Side-chain swaps in a minibinder against a Piscirickettsiaceae peptidyl-prolyl isomerase

The binder covered a surface of strands and adjoining loops on a peptidyl-prolyl cis-trans isomerase from Piscirickettsiaceae, where hydrophobic patches lay among acidic side chains. All structures and binding effects described here were computed, and none was measured.

Target sequence: MTEQTTKKESDPTGELPRVTESSSLGIVFRLSLADGEEVEATQEDEIFRFEMGDGELFPALEQWLVGLELGTRAQLGLSPAQAFGEPDPSNVHRMPRSDFPESMALEAGFVVGLNTPSGDEVPATVLAVDDDVVTLDFNHPLAGKALNFDVTVVEIDGQAMTS

Starting binder, with 66 residues and three helices: MSPAVVAYKARALILLYRAERRDGRLTPRQERRKRRLEAFFRREGIAVVFIDPSRLSPALRAFLSR

Computed backbone of the complex, before any changes:
Amino acid sequence: MTEQTTKKESDPTGELPRVTESSSLGIVFRLSLADGEEVEATQEDEIFRFEMGDGELFPALEQWLVGLELGTRAQLGLSPAQAFGEPDPSNVHRMPRSDFPESMALEAGFVVGLNTPSGDEVPATVLAVDDDVVTLDFNHPLAGKALNFDVTVVEIDGQAMTS
Amino acid sequence: MSPAVVAYKARALILLYRAERRDGRLTPRQERRKRRLEAFFRREGIAVVFIDPSRLSPALRAFLSR
């Protein structure tokens, strides 16, 4: 691998660099539900920097960045299939209410962390609480949701937008 | 705020606690995100709770061991 030198000269074809599957990127973004409710966004003055494939940005969102030119703002409506997929019923499990601390207030919509025997924490959403049964959903909370992904590519491989 | 977004944030916080325990520390970005999420749940009066593994059914233990 040769020395990494950021090119400053313009592309001979007049084109700016484009995102590839191996790019280092800086982005500014807002992820929202279809109705406009914000899920997550970069803060003011924040640039979210990552390498494609490093796990910092969800893979579902990364695929839509490939091919974007430096400086591009993309506003993407994503179906569940294009985002976090559909919920899988096999990821829903029922537990006796007695397996939870009696003093614990549980309601549908609550999220609990389950400590595994290996010491890891696994999140689950409470779908329902009946007199003697709690139903837990281990699916991603955004499974089945359409999303809006508003993203601007502000850096590619160390090259920022011209100022 | 919708239940899906609250669940997303709660899940994110749980996974940050998991990462911190596993790695012994968080990156600066993860630290800032953790602090923002903790502040959110504190303001909303929502607790994120953990359940002792001894309370898990055999079927659920098998599922979680995959």

Each candidate was compared with the parent sequence, the best design up to that point. Swaps always refer to the binder.

1. V5Y/R18K altered the first helix, where Val5 lay against target Leu33, Glu37 and Val39, and Arg18 against target Asp120 and Glu121. The pair was predicted to weaken binding greatly and was discarded. No reliable pose emerged, so the contacts offered no explanation.

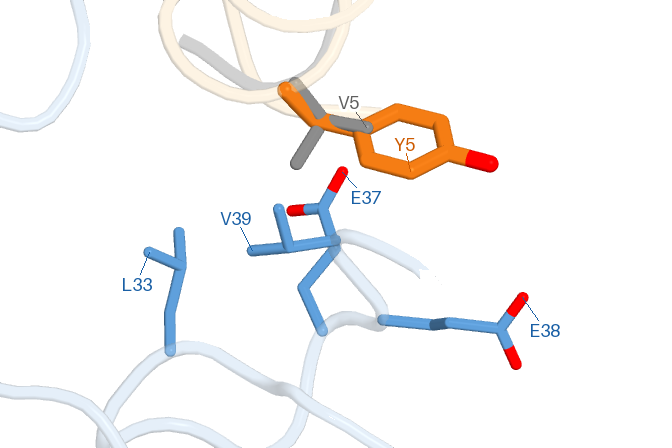
V5Y beside target Leu33, Glu37, Glu38 and Val39, with the old side chain gray, the new one orange and target residues blue. In every panel, a dashed line is a polar contact in that particular model; a bond that most other predictions lack is treated as absent in the text.

2. Y8R/R22Q replaced Tyr8, which hydrogen-bonded to target Glu40 and packed against it, Val39, Phe58, His140 and Leu142, and Arg22, which had no stable partner. When evaluated, the pair hurt predicted binding badly and was dropped. Arg8 formed a salt bridge with Glu40 but lost Phe58, while Gln22 hydrogen-bonded to target Asp120. These polar links may have been poor compensation for an aromatic ring.

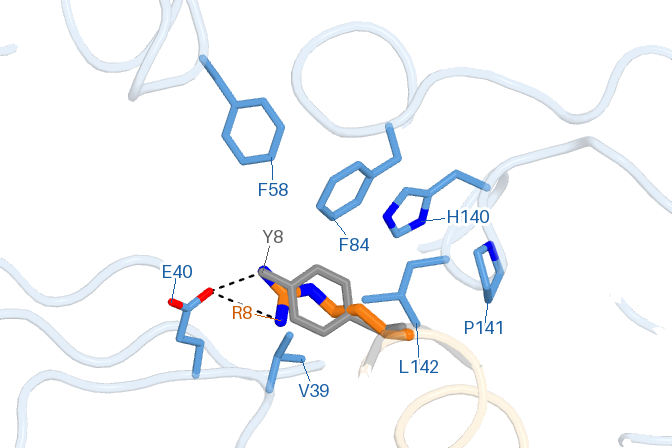
Y8R among target Val39, Glu40, Phe58, His140 and Leu142.

3. V49G removed a loop side chain that touched target Met104 and Val112. The computed outcome was no real change in binding, and the parent stayed. Gly49 retained the backbone hydrogen bond to target Gly113, suggesting that the main chain mattered more here than the side chain.

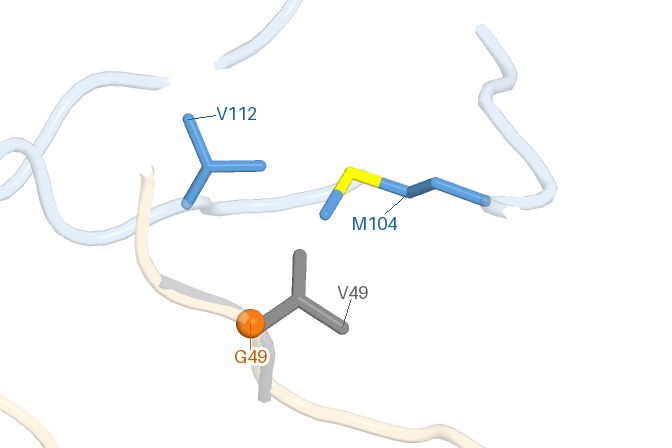
V49G beside target Met104 and Val112.

4. F50N/L56F changed Phe50, which rested on target Gly113 and Glu121, and Leu56, which met target Leu114. Binding was expected to remain about the same, so neither swap was kept. Asn50 hydrogen-bonded to target Asn115 and Phe56 reached target Met95. The loop's backbone bonds also shifted, apparently trading one set of contacts for a comparable one.

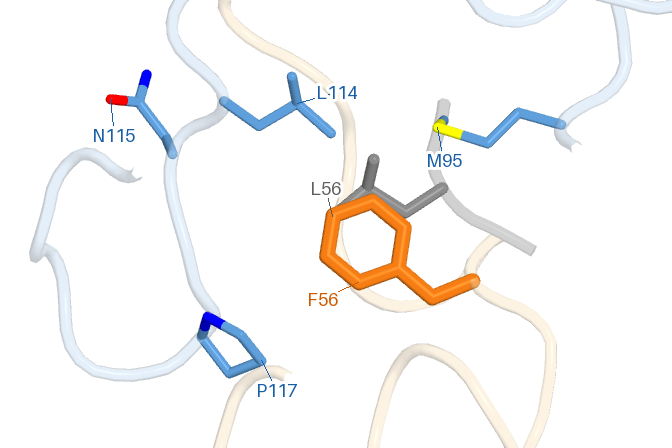
L56F near target Met95, Leu114, Asn115 and Pro117.

5. V5L/I51Q/L60A changed Val5 along with Ile51, which contacted target Phe100 and Val112, and Leu60, which lay on target His93, Met95 and Phe138. Evaluation showed that the combination hurt modelled binding, and it was rejected. Leu5 kept valine's partners and Gln51 added hydrogen bonds, but Ala60 reached only Met95. Reduced hydrophobic burial was a plausible cause, although no swap was isolated.

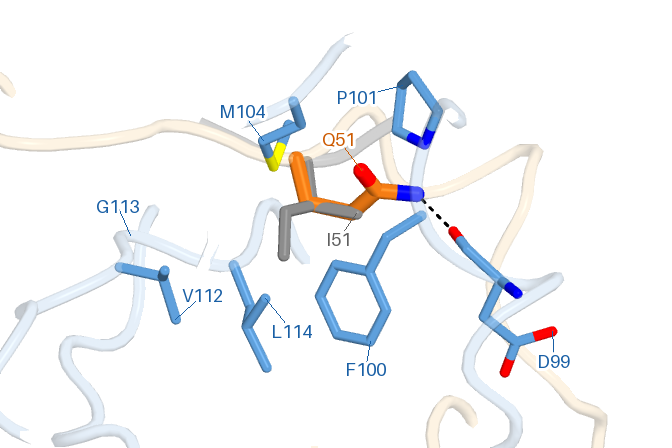
I51Q near target Asp99, Phe100, Val112 and Leu114.

6. R11I replaced an arginine lying against target Pro123, His140 and Pro141. The outcome was a predicted loss of binding, and arginine stayed. Ile11 kept both prolines and gained target Val111, but lost His140, which the longer side chain was probably better placed to reach.

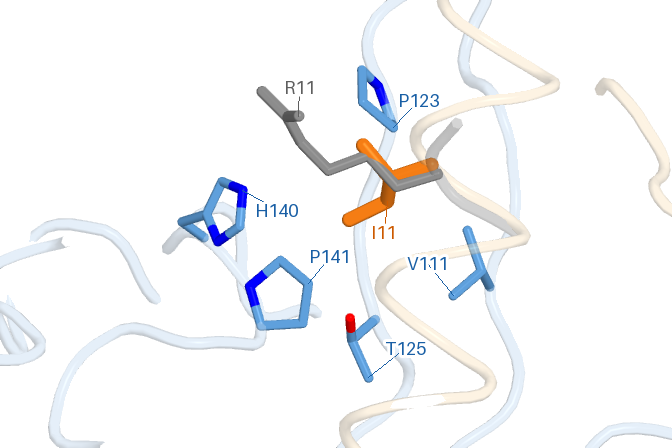
R11I among target Val111, Pro123, His140 and Pro141.

7. I14L/P53L changed Ile14, which touched target Gly113 and Pro123, and Pro53, which touched target Asn115 and Thr116. The models suggested essentially unchanged binding, and the parent was retained. Leu14 preserved both contacts, as might be expected of an isomer. Leu53 found no lasting partner, so the proline's packing seemed dispensable.

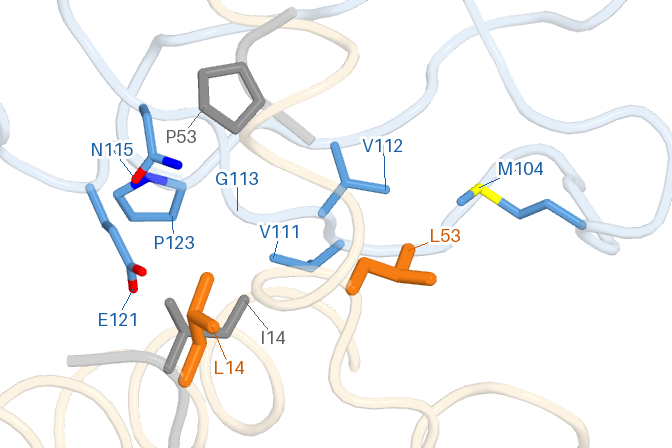
I14L/P53L with target Gly113, Asn115, Glu121 and Pro123.

8. Y8N/A10L/I51V combined swaps at Tyr8 and Ile51 with one at Ala10, which sat against target Val111. On evaluation, the set hurt predicted binding and was set aside. Leu10 met target Pro123 instead, and Val51 preserved the backbone bonds to target Gly113 and Asn115. Asn8 retained only target Leu142, making the missing ring a likely contributor.

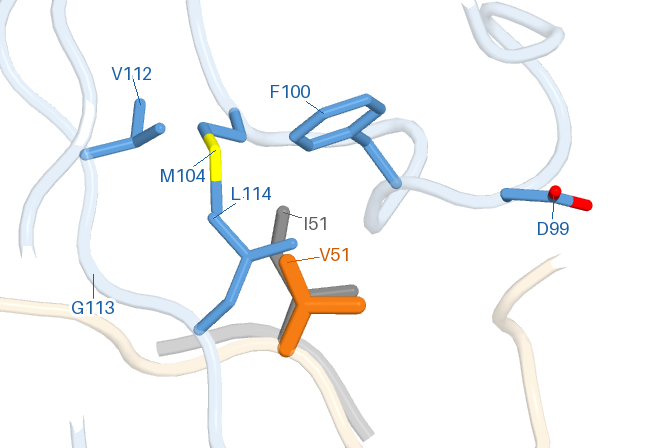
I51V near target Phe100, Met104, Val112 and Leu114.

9. R18A/L56W shortened the side chain beside target Asp120 and Glu121 and enlarged the one on target Leu114. The modelled outcome was little change in binding, and neither swap was adopted. Ala18 still touched Glu121, while Trp56 contacted Leu114 and target Asn115. Both positions appeared tolerant, unless opposing effects cancelled.

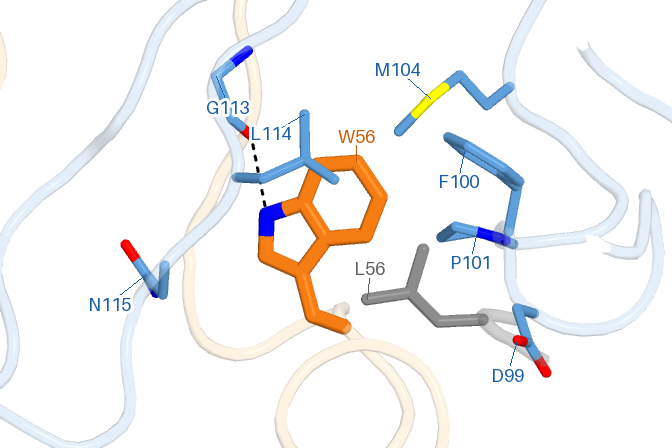
L56W near target Phe100, Leu114 and Asn115, with the old binder superimposed on the new pose.

10. Y8L/R11K replaced the two binder residues that met target His140. Binding was expected to weaken sharply, and the parent stood. Leu8 touched only target Phe58, and Lys11 kept target Pro123 and Pro141, so neither reached His140. Hydrophobicity at position 8 and charge at position 11 seemed insufficient without the flat ring and guanidinium group.

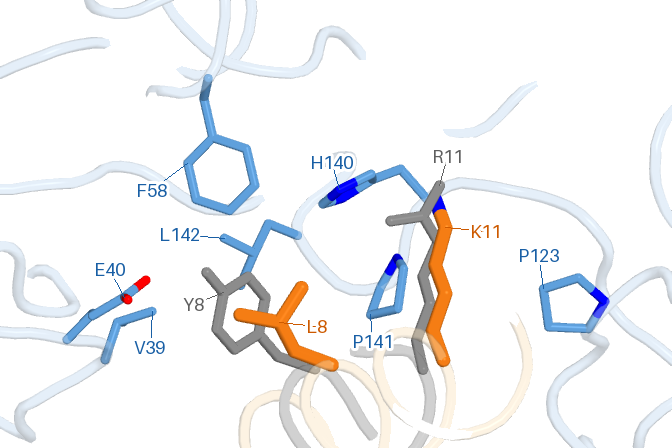
Y8L/R11K among target Glu40, Phe58, Pro123, His140 and Pro141.

11. A7L enlarged a residue that rested on target Pro141. Evaluated alone, it hurt computed binding and was dropped. Leu7 added contacts with target Val111 and Thr125, but binder Leu56 lost target Leu114. The extra bulk may have disturbed how the binder sat.

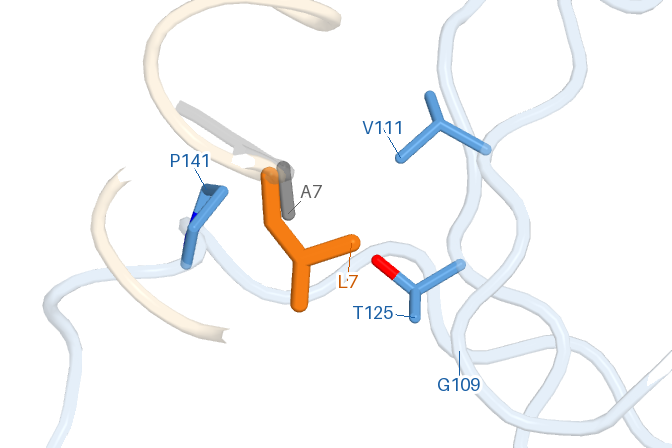
A7L beside target Gly109, Val111, Thr125 and Pro141.

12. R21Y/L56T removed the salt bridge between Arg21 and target Glu121, together with the leucine on target Leu114. The predicted outcome was a loss of binding, so the parent remained. Tyr21 had no consistent partner, and Thr56 only grazed target Asp99. Losing either the charge pair or the hydrophobic contact could have been responsible.

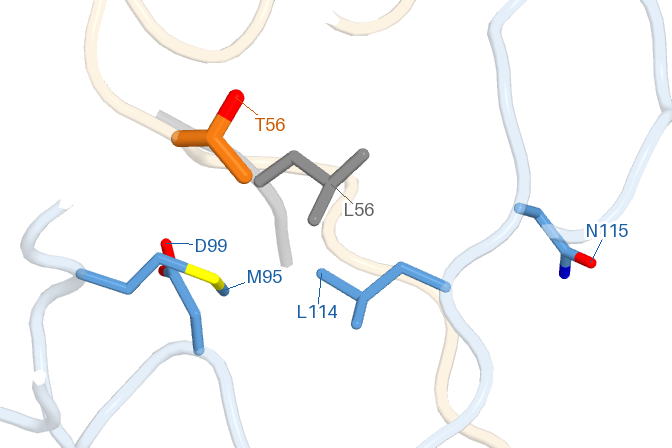
L56T near target Met95, Asp99, Leu114 and Asn115.

13. A47P changed a loop alanine that made no regular contact with the target. The swap was predicted to strengthen binding, and this candidate became the parent sequence. Pro47 packed against target Phe110. Proline rings sit well on aromatic faces, and this one may also have stiffened the loop ahead of its backbone bonds to the target.

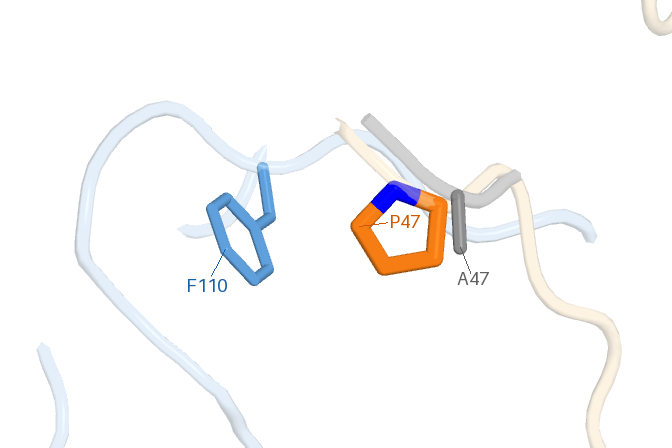
A47P beside target Phe110.

14. A10G/V49G removed the side chains touching target Val111 (Ala10) and Met104 and Val112 (Val49). When evaluated, the pair helped modelled binding, and both swaps were carried forward. Gly10 only brushed Val111, Gly49 kept its bond to target Gly113, and binder Ile46 joined Pro47 on target Phe110. Less bulk may have allowed a closer fit. V49G alone had appeared neutral, but before Pro47 was present, so the credit could not be assigned.

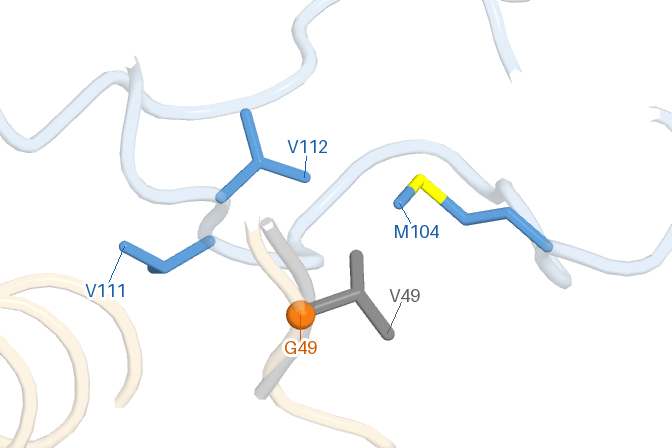
V49G near target Met104, Val111 and Val112.

15. A4K/P53A/L60M changed Ala4, which skimmed target Pro141, Leu142 and Lys145; Pro53, on target Asn115 and Thr116; and Leu60, on target His93, Met95 and Phe138. The computed outcome was a gain in binding, and all three entered the parent sequence. Lys4 remained peripheral. Ala53, which has the amide hydrogen that proline lacks, formed a backbone bond with Asn115 and packed against Thr116 and target Pro117. Flexible Met60 kept leucine's partners and added target Leu114. Either of the latter two swaps could have explained the gain.

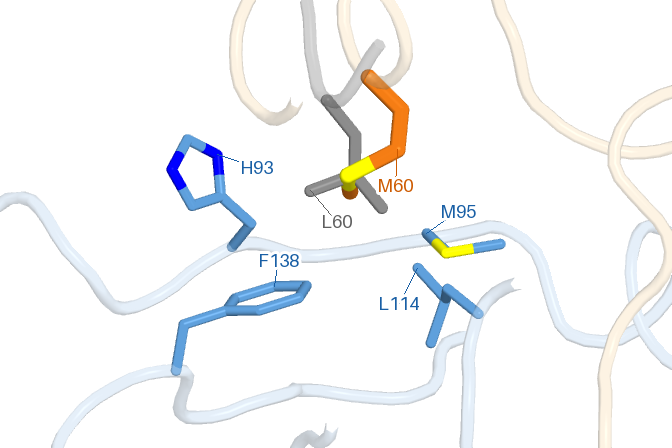
L60M among target His93, Met95, Leu114 and Phe138.

16. A7I/L64Y enlarged Ala7, on target Pro141, and Leu64, which nestled among target Leu114, Thr116, Val122 and Phe138. Binding was expected to weaken greatly, and the candidate was rejected. Ile7 reached target Val111 and Thr125, as leucine had. Tyr64 hydrogen-bonded to the Leu114 backbone but lost Phe138, while binder Met60 lost Leu114. Crowding at one or both sites was a reasonable inference.

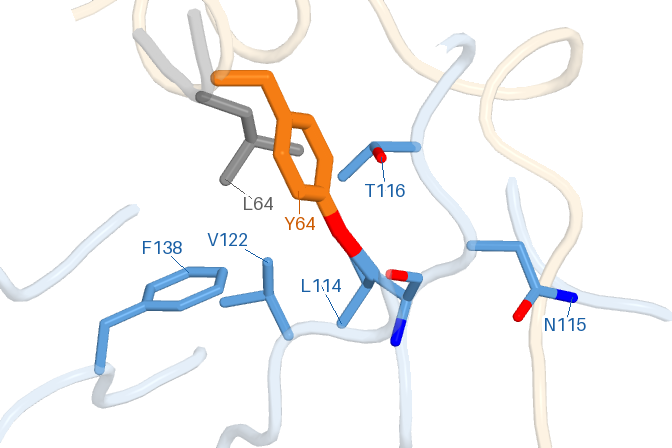
L64Y among target Leu114, Thr116, Val122 and Phe138.

The best design was candidate 15, carrying A4K/A10G/A47P/V49G/P53A/L60M. Its interface was modelled with confidence, and its predicted binding far exceeded that of the starting binder.

Final sequence: MSPKVVAYKGRALILLYRAERRDGRLTPRQERRKRRLEAFFRREGIPVGFIDASRLSPAMRAFLSR

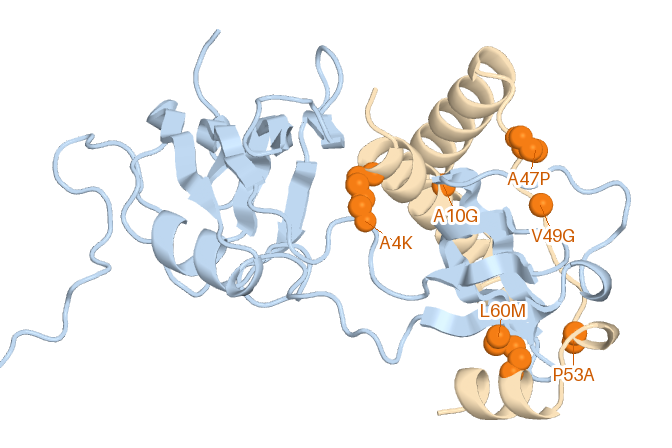
The final complex, with the target pale blue, the binder pale orange and side chains that differ from the start as orange spheres.

The predictions favored three areas of contact. In the binder's first helix, they favored Tyr8 beside target Glu40 and His140, Arg11 reaching His140, and small residues at positions 7 and 10. Arg21 paired with target Glu121, although its contribution was never isolated. In the binder's loop, they favored proline at 47 against target Phe110, and backbone bonds from Gly49, Ile51 and Ala53 to target Gly113 and Asn115, with hydrophobic side chains at 51 and 56. In the last helix, they favored the aliphatic Met60 and Leu64 over the target patch around Leu114 and Phe138.

The changes to avoid, on these predictions, were replacing Tyr8 or Arg11 and enlarging Ala7. Less certainly, because they came only with other swaps, the same applied to tyrosine at 5 or 64, alanine at 60 and polar residues at 51 or 56. New contacts often failed to improve predicted binding when established packing was lost.